User: What surface does this minibinder cover on its target, a phage tail assembly protein from Pasteurellaceae?

Target: MANAAQQVLTNLRVQTTYKLQYPIALPDGRVIETLDVRRPKGKDFRLLDEKGFDPEKDGVKILRFYIQQLTTLVPEDIDELDAADIKGLNNLLEDMLIEGKSDK

Starting binder: DRERERAEEMLKEAARILRRLLKQLRELEEQGEEESEEAEEIIRQIEIVLTIILRITQFLLEQEAAQ

Predicted structure:
């Protein structure tokens, strides 16, 4: 049945749309211009831990996994992200997590 | 080089903290306390530490790109 009200509430609280600076051209010719980014949950951190990444050596892998968990991108699409958009996504995630009452 | 060494030191410490926090969260889940204030605080700390790790990772990548 329609969960539109529940989805609207979810989008207002836990999901943000990010506009790519450098849209992704997929192999099939489609172009992705925006991403929906959700907030992490405890499940995401448990899955991260289960992957066995070494946070000291595997920071890039962790970043890509984090983006994969929080967006609808598949791993191949994540490889096509521009470095500026990876930085922009990380900044967006920081803003979502800290949700500033303070800008300091 | 000094900034890179400092960043690597910070990364090592942040990684240790992250592993400890993940273990604490798993323990709270096993106790059925995943909705407690303690679990919420652990989650906030995980988010902060992970953001720090990812910032340091981006810094190190930018250092390599700049040569």
């Amino acid at each position: 049945m329609a969960n539109a009200a529940q989805q609207v509430l979810t989008n207002l609280r836990v999901q943000t749309t990010y506009k790519l600076q450098y849209p992704i051209a997929l192999p099939d010719g489609r172009v992705i211009e925006t991403l929906d980014v959700r907030r992490p949950k405890g499940k995401d951190f448990r899955l991260l831990d289960e992957k066995g990444f070494d946070p000291e050596k595997d920071g890039v892998k962790i970043l890509r996994f984090y983006i994969q968990q929080l967006t609808t991108l598949v791993p191949e699409d994540i490889d096509e992200l521009d470095a500026a958009d990876i930085k922009g996504l990380n900044n967006l995630l920081e803003d979502m997590l800290i949700e500033g009452k303070s800008d300091k | 080089d000094r900034e890179r060494e400092r960043a690597e030191e910070m990364l090592k410490e942040a990684a240790r903290i992250l592993r400890r926090l993940l273990k604490q969260l798993r323990e709270l889940e096993e106790q059925g306390e995943e909705e407690s204030e303690e679990a919420e605080e652990i989650i906030r700390q995980i988010e902060i530490v992970l953001t720090i790790i990812l910032r340091i990772t981006q810094f190190l990548l930018e250092q390599e790109a700049a040569q």

Model: Its two helices cover a mostly helical face, where the target's F45, L63, Y66 and L97 form a hydrophobic patch. Around it lie the target's charged R46, D49, K87 and E94, and a loop carrying D54, P55 and E56. Every structure and outcome here is computed, and none of these binders has been made or tested. Each step mutates the binder and is compared with the parent sequence, the best design up to that point.

User: In the binder's first helix, L22 rests on the target's F45 and D49. What does L22W do?

Model: The ranking is about the same, so the parent sequence stays. Tryptophan touches the target's L48, D49 and P55 but leaves F45, apparently trading one set of contacts for another of similar value.

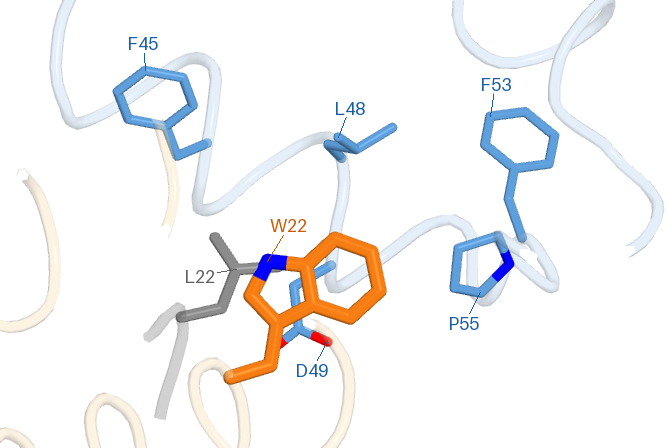
L22W near the target's F45, L48, D49 and P55, with the old side chain gray, the new one orange and target residues blue. These views use one predicted model apiece and draw its polar contacts as dashes; the description keeps to bonds found in a majority of the models.

User: And R19L/R26N? The binder's R19 forms a salt bridge with the target's D54 and touches P55, while R26 pairs with the target's D49.

Model: This ranks worse, and the variant cannot be placed reliably on the target. Neither replacement can form a salt bridge, which may matter, but the step doesn't separate their effects.

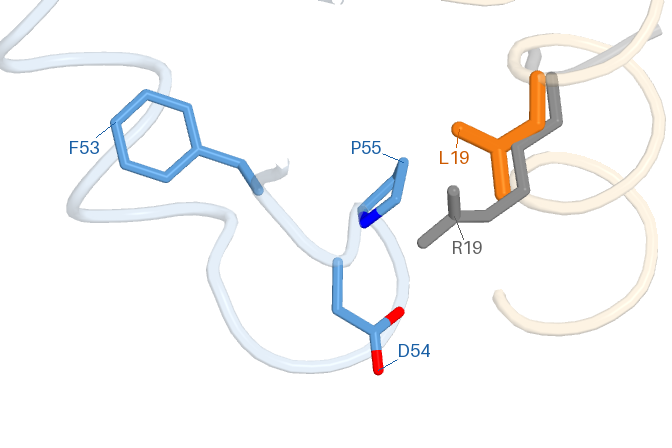
R19L beside the target's F53, D54 and P55.

User: L50, in the binder's second helix, sits against the target's F45 and Y66. How does L50M fare?

Model: It ranks worse, with no dependable model of the complex. Methionine is also hydrophobic, so the likely issue is shape: branched leucine may fit these aromatic rings better than a flexible, unbranched chain.

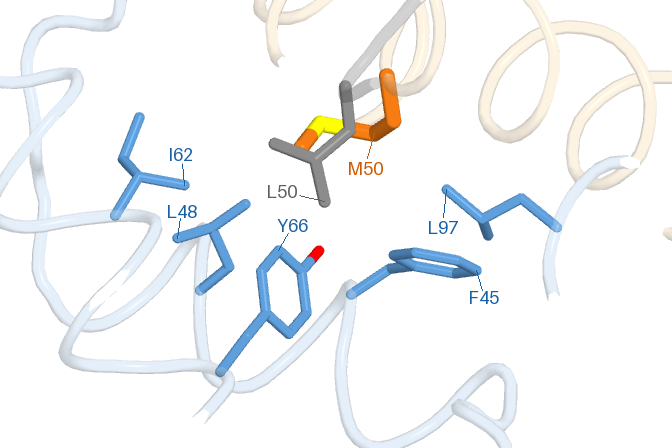
L50M among the target's F45, L48, Y66 and L97.

User: What about L50K/L61V, changing that same leucine and the one that touches the target's V60?

Model: The pair ranks worse, and its position on the target is uncertain. Lysine would bring a charge into a hydrophobic patch, and valine has less reach than leucine. Either could contribute.

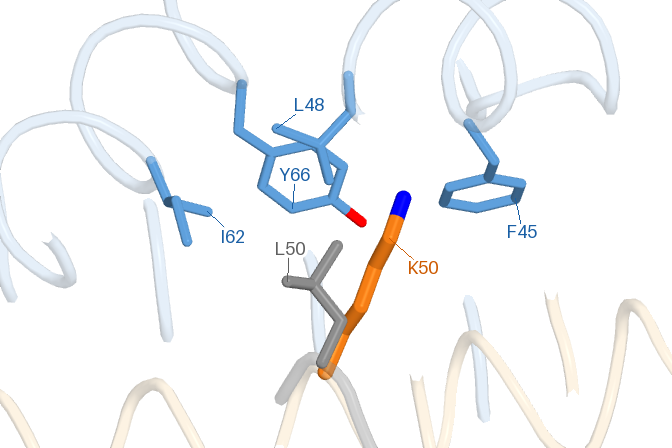
L50K, with the variant laid onto the earlier design's pose, near the target's F45, L48, I62 and Y66.

User: The binder's E47 lies against the target's F45 and L97. What happens with E47Y/L50H, which also replaces the leucine beside the target's Y66?

Model: It too ranks worse and yields no trustworthy arrangement. Two rings may crowd this patch. Every replacement of L50 so far has come with a drop, though only methionine was tried alone.

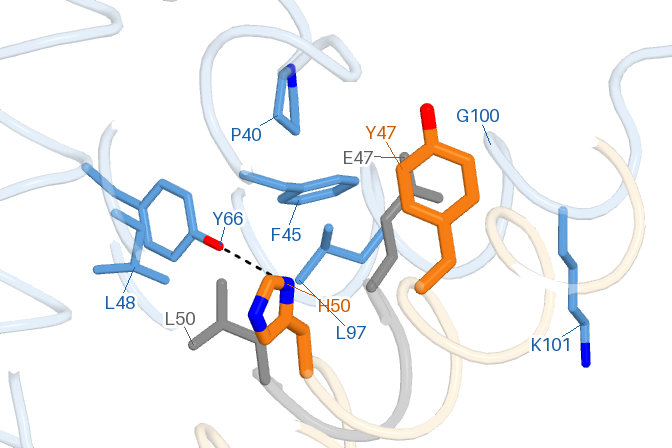
E47Y/L50H near the target's P40, F45, Y66 and L97.

User: How about K12R/E47R? The binder's K12 touches the target's E56, and E47 is the glutamate on the target's F45 and L97.

Model: This ranks far better and becomes the parent sequence. R12 adds a salt bridge with the target's E56. R47 still lies along F45 and L97 and hydrogen-bonds to the backbone of the target's M96 and L97, despite a nearby like charge, the target's R39. The binder's L50 and L54 also gain contact with the target's L97 and L93, respectively. Arginine's reach and hydrogen-bond donors plausibly help at both sites, but neither mutation can be credited alone.

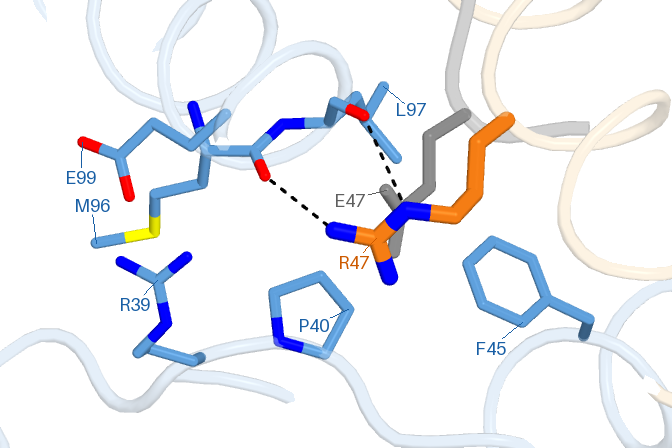
E47R near the target's R39, F45, M96 and L97.

User: The binder's L54 now nestles against the target's L63 and L93, with a backbone hydrogen bond to N90. What does R19K/L54A do, given R19's bridge to the target's D54?

Model: The result ranks far worse, and the binding geometry is unresolved. Lysine keeps the positive charge, while alanine removes most of a hydrophobic side chain. That makes L54A the likelier cause, though it isn't isolated.

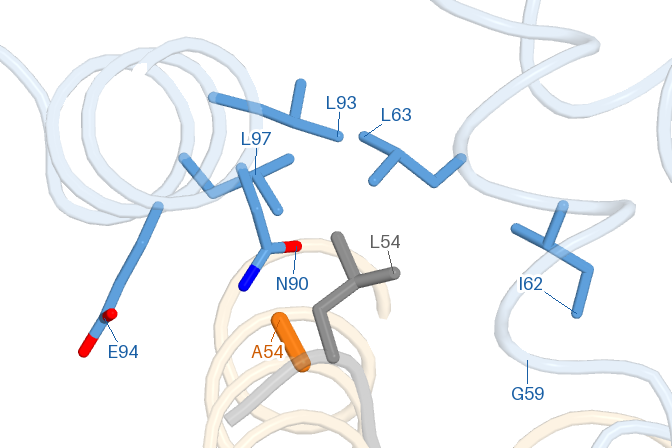
L54A facing the target's L63, N90 and L93.

User: What of R47Y/T51L? The binder's R47 bonds to the backbone of the target's M96 and L97, and T51 touches the target's E94 and I98.

Model: It ranks far worse. Y47 meets the target's P40, F45 and L97 and bonds to the backbone of L93 instead, while L51 touches the target's L93 and E94. The binder gains some contacts elsewhere, but R12 loses its salt bridge and L50 leaves the target's L97. The two bulky replacements may shift how the binder sits.

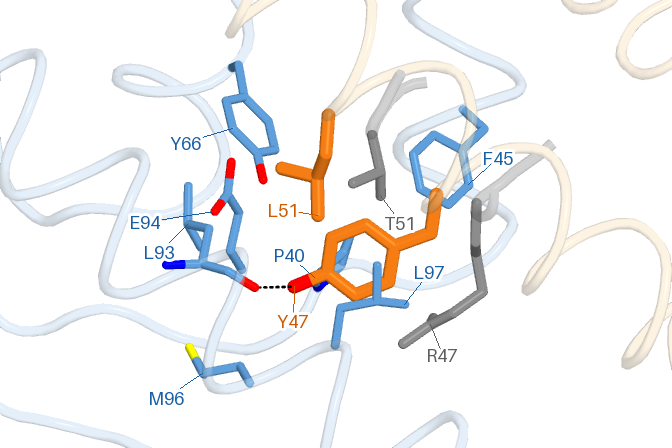
R47Y/T51L near the target's P40, F45, L93, E94 and L97.

User: And R12N/A15E? The binder's R12 pairs with the target's E56, and A15 sits against the target's P55 and E56.

Model: This variant ranks far worse and has no credible placement. It removes a positive charge and adds a larger, negative side chain beside an acidic loop, so repulsion and crowding are both plausible.

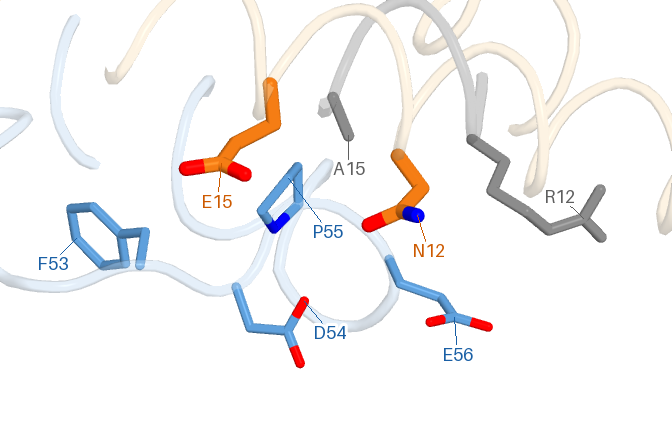
R12N/A15E beside the target's D54, P55 and E56.

User: The binder's R44 touches the target's K101. How does R44D/L54V do, with L54 again on the target's L63 and L93?

Model: Far worse is how it ranks, and the predicted complex is unreliable. Valine may be too short to fill leucine's place, as alanine may have been, but the charge reversal at binder position 44 could also matter.

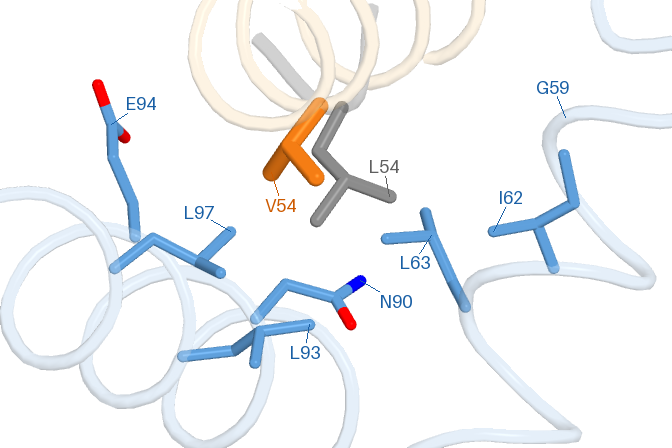
L54V facing the target's L63, N90 and L93.

User: What happens with R26Q/I53K? The binder's R26 bridges to the target's D49, while I53 only grazes the target's P55.

Model: The design ranks far worse, without a clear docking position. Glutamine gives up the charge pairing, and lysine might disturb packing between the binder's own helices. Their shares are unknown.

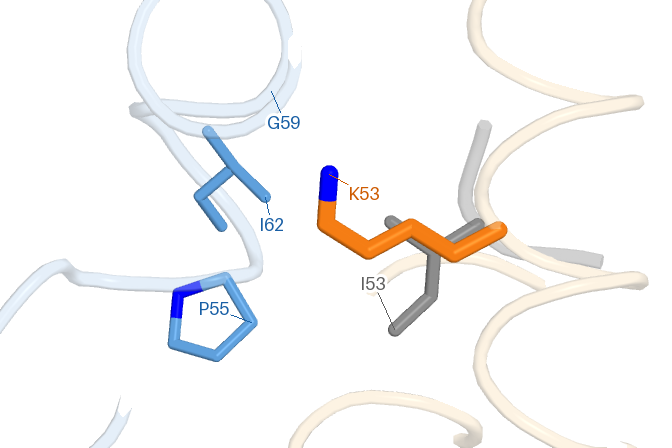
I53K near the target's P55, G59 and I62.

User: The binder's Q58 leans on the target's K87. What about Q58N?

Model: It ranks worse. Asparagine only brushes the target's K87 and N90, although the binder's L50 and R55 add contacts with the target's L48 and E94. The amide is the same and the chain one carbon shorter, so reach seems to matter here.

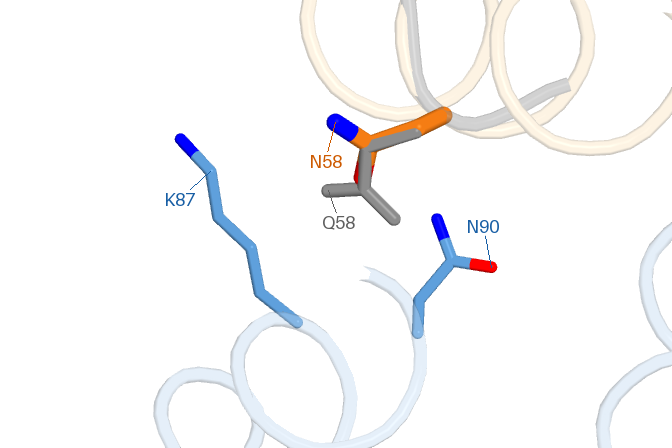
Q58N beside the target's K87 and N90.

User: And R19E/L54K, at the arginine paired with the target's D54 and the leucine on the target's L63 and L93?

Model: Together they rank far worse, leaving the binder's placement in doubt. Glutamate would face another acid, and lysine would put a charge among leucines. Both look unfavorable.

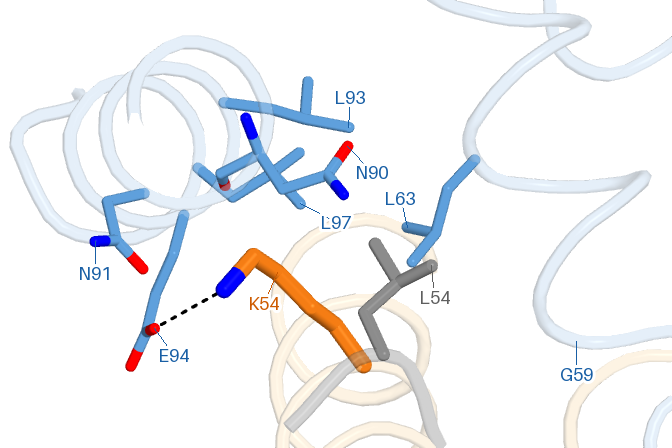
L54K near the target's L63, N90, L93 and E94.

User: The binder's L11 touches the target's E56, and its E62 forms a salt bridge with the target's K87. How does L11F/E62Q fare?

Model: It ranks far worse, and no convincing complex emerges. A ring may fit poorly beside the loop, or neutralizing the glutamate may cost a useful charge pair.

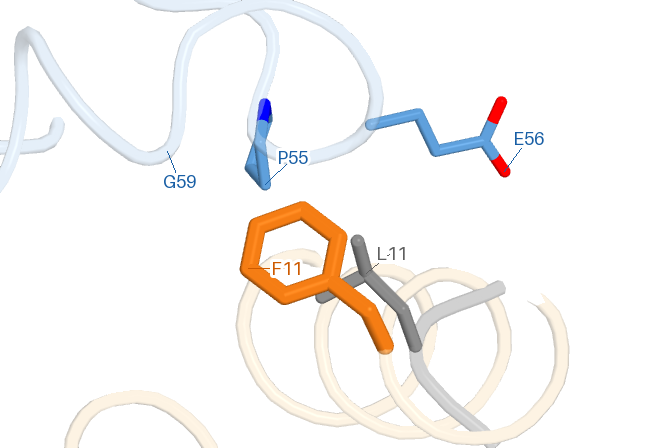
L11F near the target's P55, E56 and G59.

User: What about L22Y/E29M? The binder's L22 now touches the target's D49, and E29 pairs with the target's R46.

Model: This ranks far worse, with no reliable orientation. Tryptophan was tolerated at position 22 in an earlier parent sequence, so bulk alone is a weak explanation. Losing the bridge to the target's R46 is plausible, though tyrosine isn't cleared.

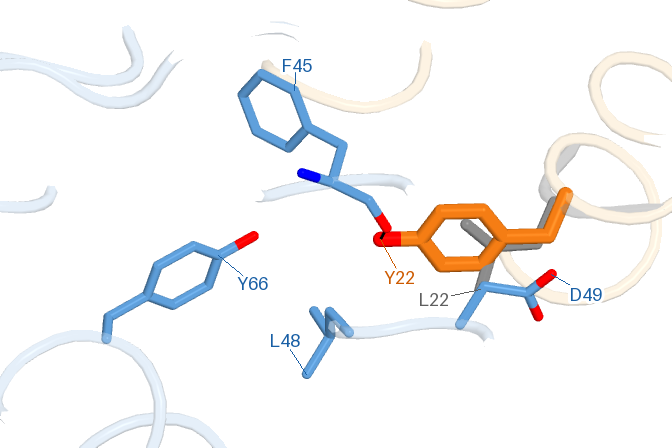
L22Y near the target's F45, L48, D49 and Y66.

User: The binder's T51 lies against the target's E94 and I98. What does T51V do?

Model: It ranks better and is carried forward. Valine keeps those contacts and adds the target's L97. The binder's R47 now reaches the target's G100 and is no longer close to R39, while the binder's L50 and R55 gain contact with the target's L48 and E94. Swapping a hydroxyl for a methyl at nearly the same size probably suits these hydrophobic neighbors.

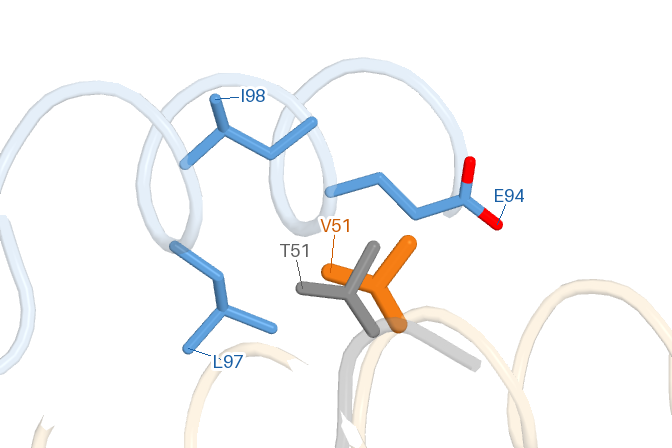
T51V against the target's E94, L97 and I98.

User: And R26Y/R47I? The binder's R26 bridges to the target's D49, and R47 lies along the target's F45, L97 and G100, bonding to the backbone of M96 and L97.

Model: The ranking is far worse, and the model of the complex can't be trusted. Tyrosine cannot keep the salt bridge, nor isoleucine the side-chain hydrogen bonds. Either loss could explain it.

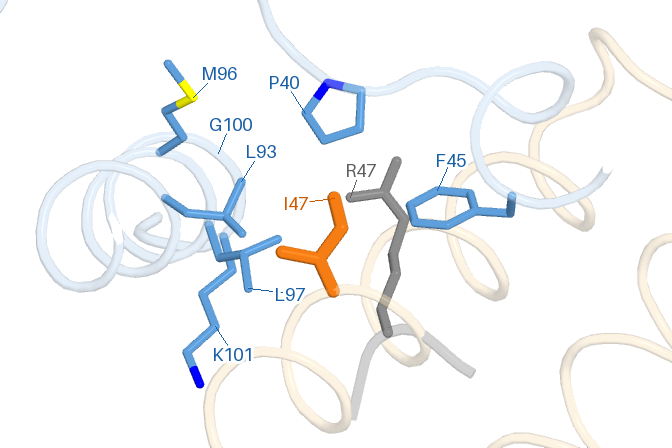
R47I near the target's F45, M96, L97 and G100.

User: How does R19L/Q58M do? The binder's R19 pairs with the target's D54 and touches P55, and Q58 rests on the target's K87.

Model: It ranks better and becomes the parent sequence. L19 keeps the contact with P55 without the salt bridge, and M58 lies against the target's K87 and N90. The binder's L25 loses contact with the target's R46. Leucine may suit the proline ring, and methionine the carbon stretch of lysine, but the credit can't be divided. The bridge to D54 appears dispensable here, which points toward R26N in the earlier R19L/R26N step, though the parent sequence differed.

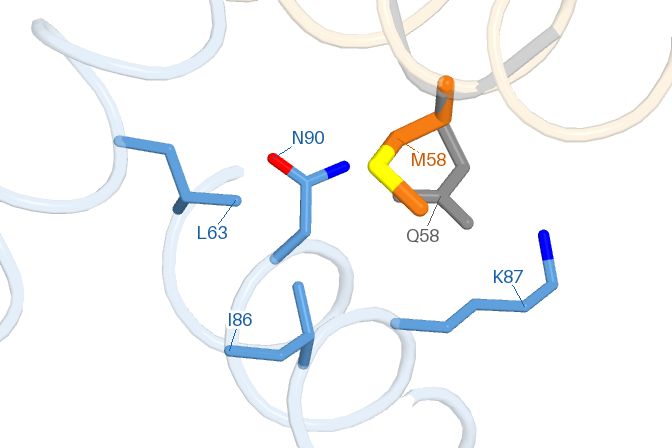
Q58M near the target's L63, K87 and N90.

User: Which design is best overall, and what does this target want from a binder?

Model: The best carries K12R/R19L/E47R/T51V/Q58M. It ranks far better than the start, and its interface is predicted with confidence.

Final binder: DRERERAEEMLREAARILLRLLKQLRELEEQGEEESEEAEEIIRQIRIVLVIILRITMFLLEQEAAQ

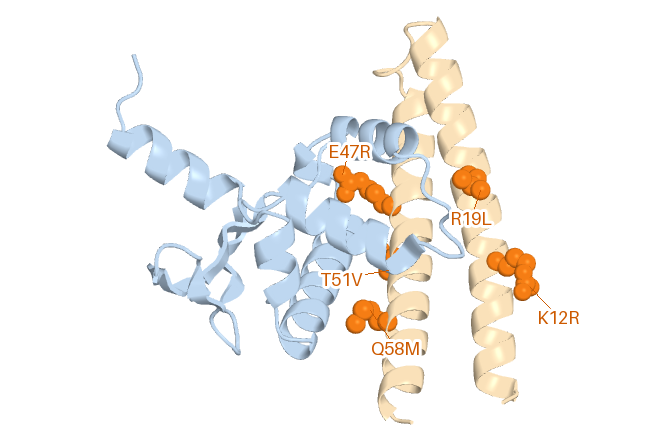
The whole final complex, with the target pale blue, the binder pale orange and the side chains that differ from the start as orange spheres.

The predictions favor a closely fitted hydrophobic center on the binder's second helix: L50 against the target's F45, L48, Y66 and L97, L54 against its L63 and L93, and a compact valine at 51 against its L97 and I98. Beside these, they favor arginine at binder position 47, able to lie along the target's F45 and bond to the backbone of M96 and L97. Binder position 58 seems to need a long side chain, such as methionine, to reach the target's K87.

At the rim, they favor complementary charges: the binder's R12, R26, E29, R55 and E62 with the target's E56, D49, R46, E94 and K87, respectively. Near the target's P55, the favored design has a small alanine at 15 and leucine at 19.

The predictions argue against replacing the binder's L50, shrinking or charging L54, shortening position 58, placing acids beside the target's acidic loop, and giving up R12, R26, E29, R47 or E62. Only the warnings about positions 50 and 58 have support from single mutations, so the others are less certain.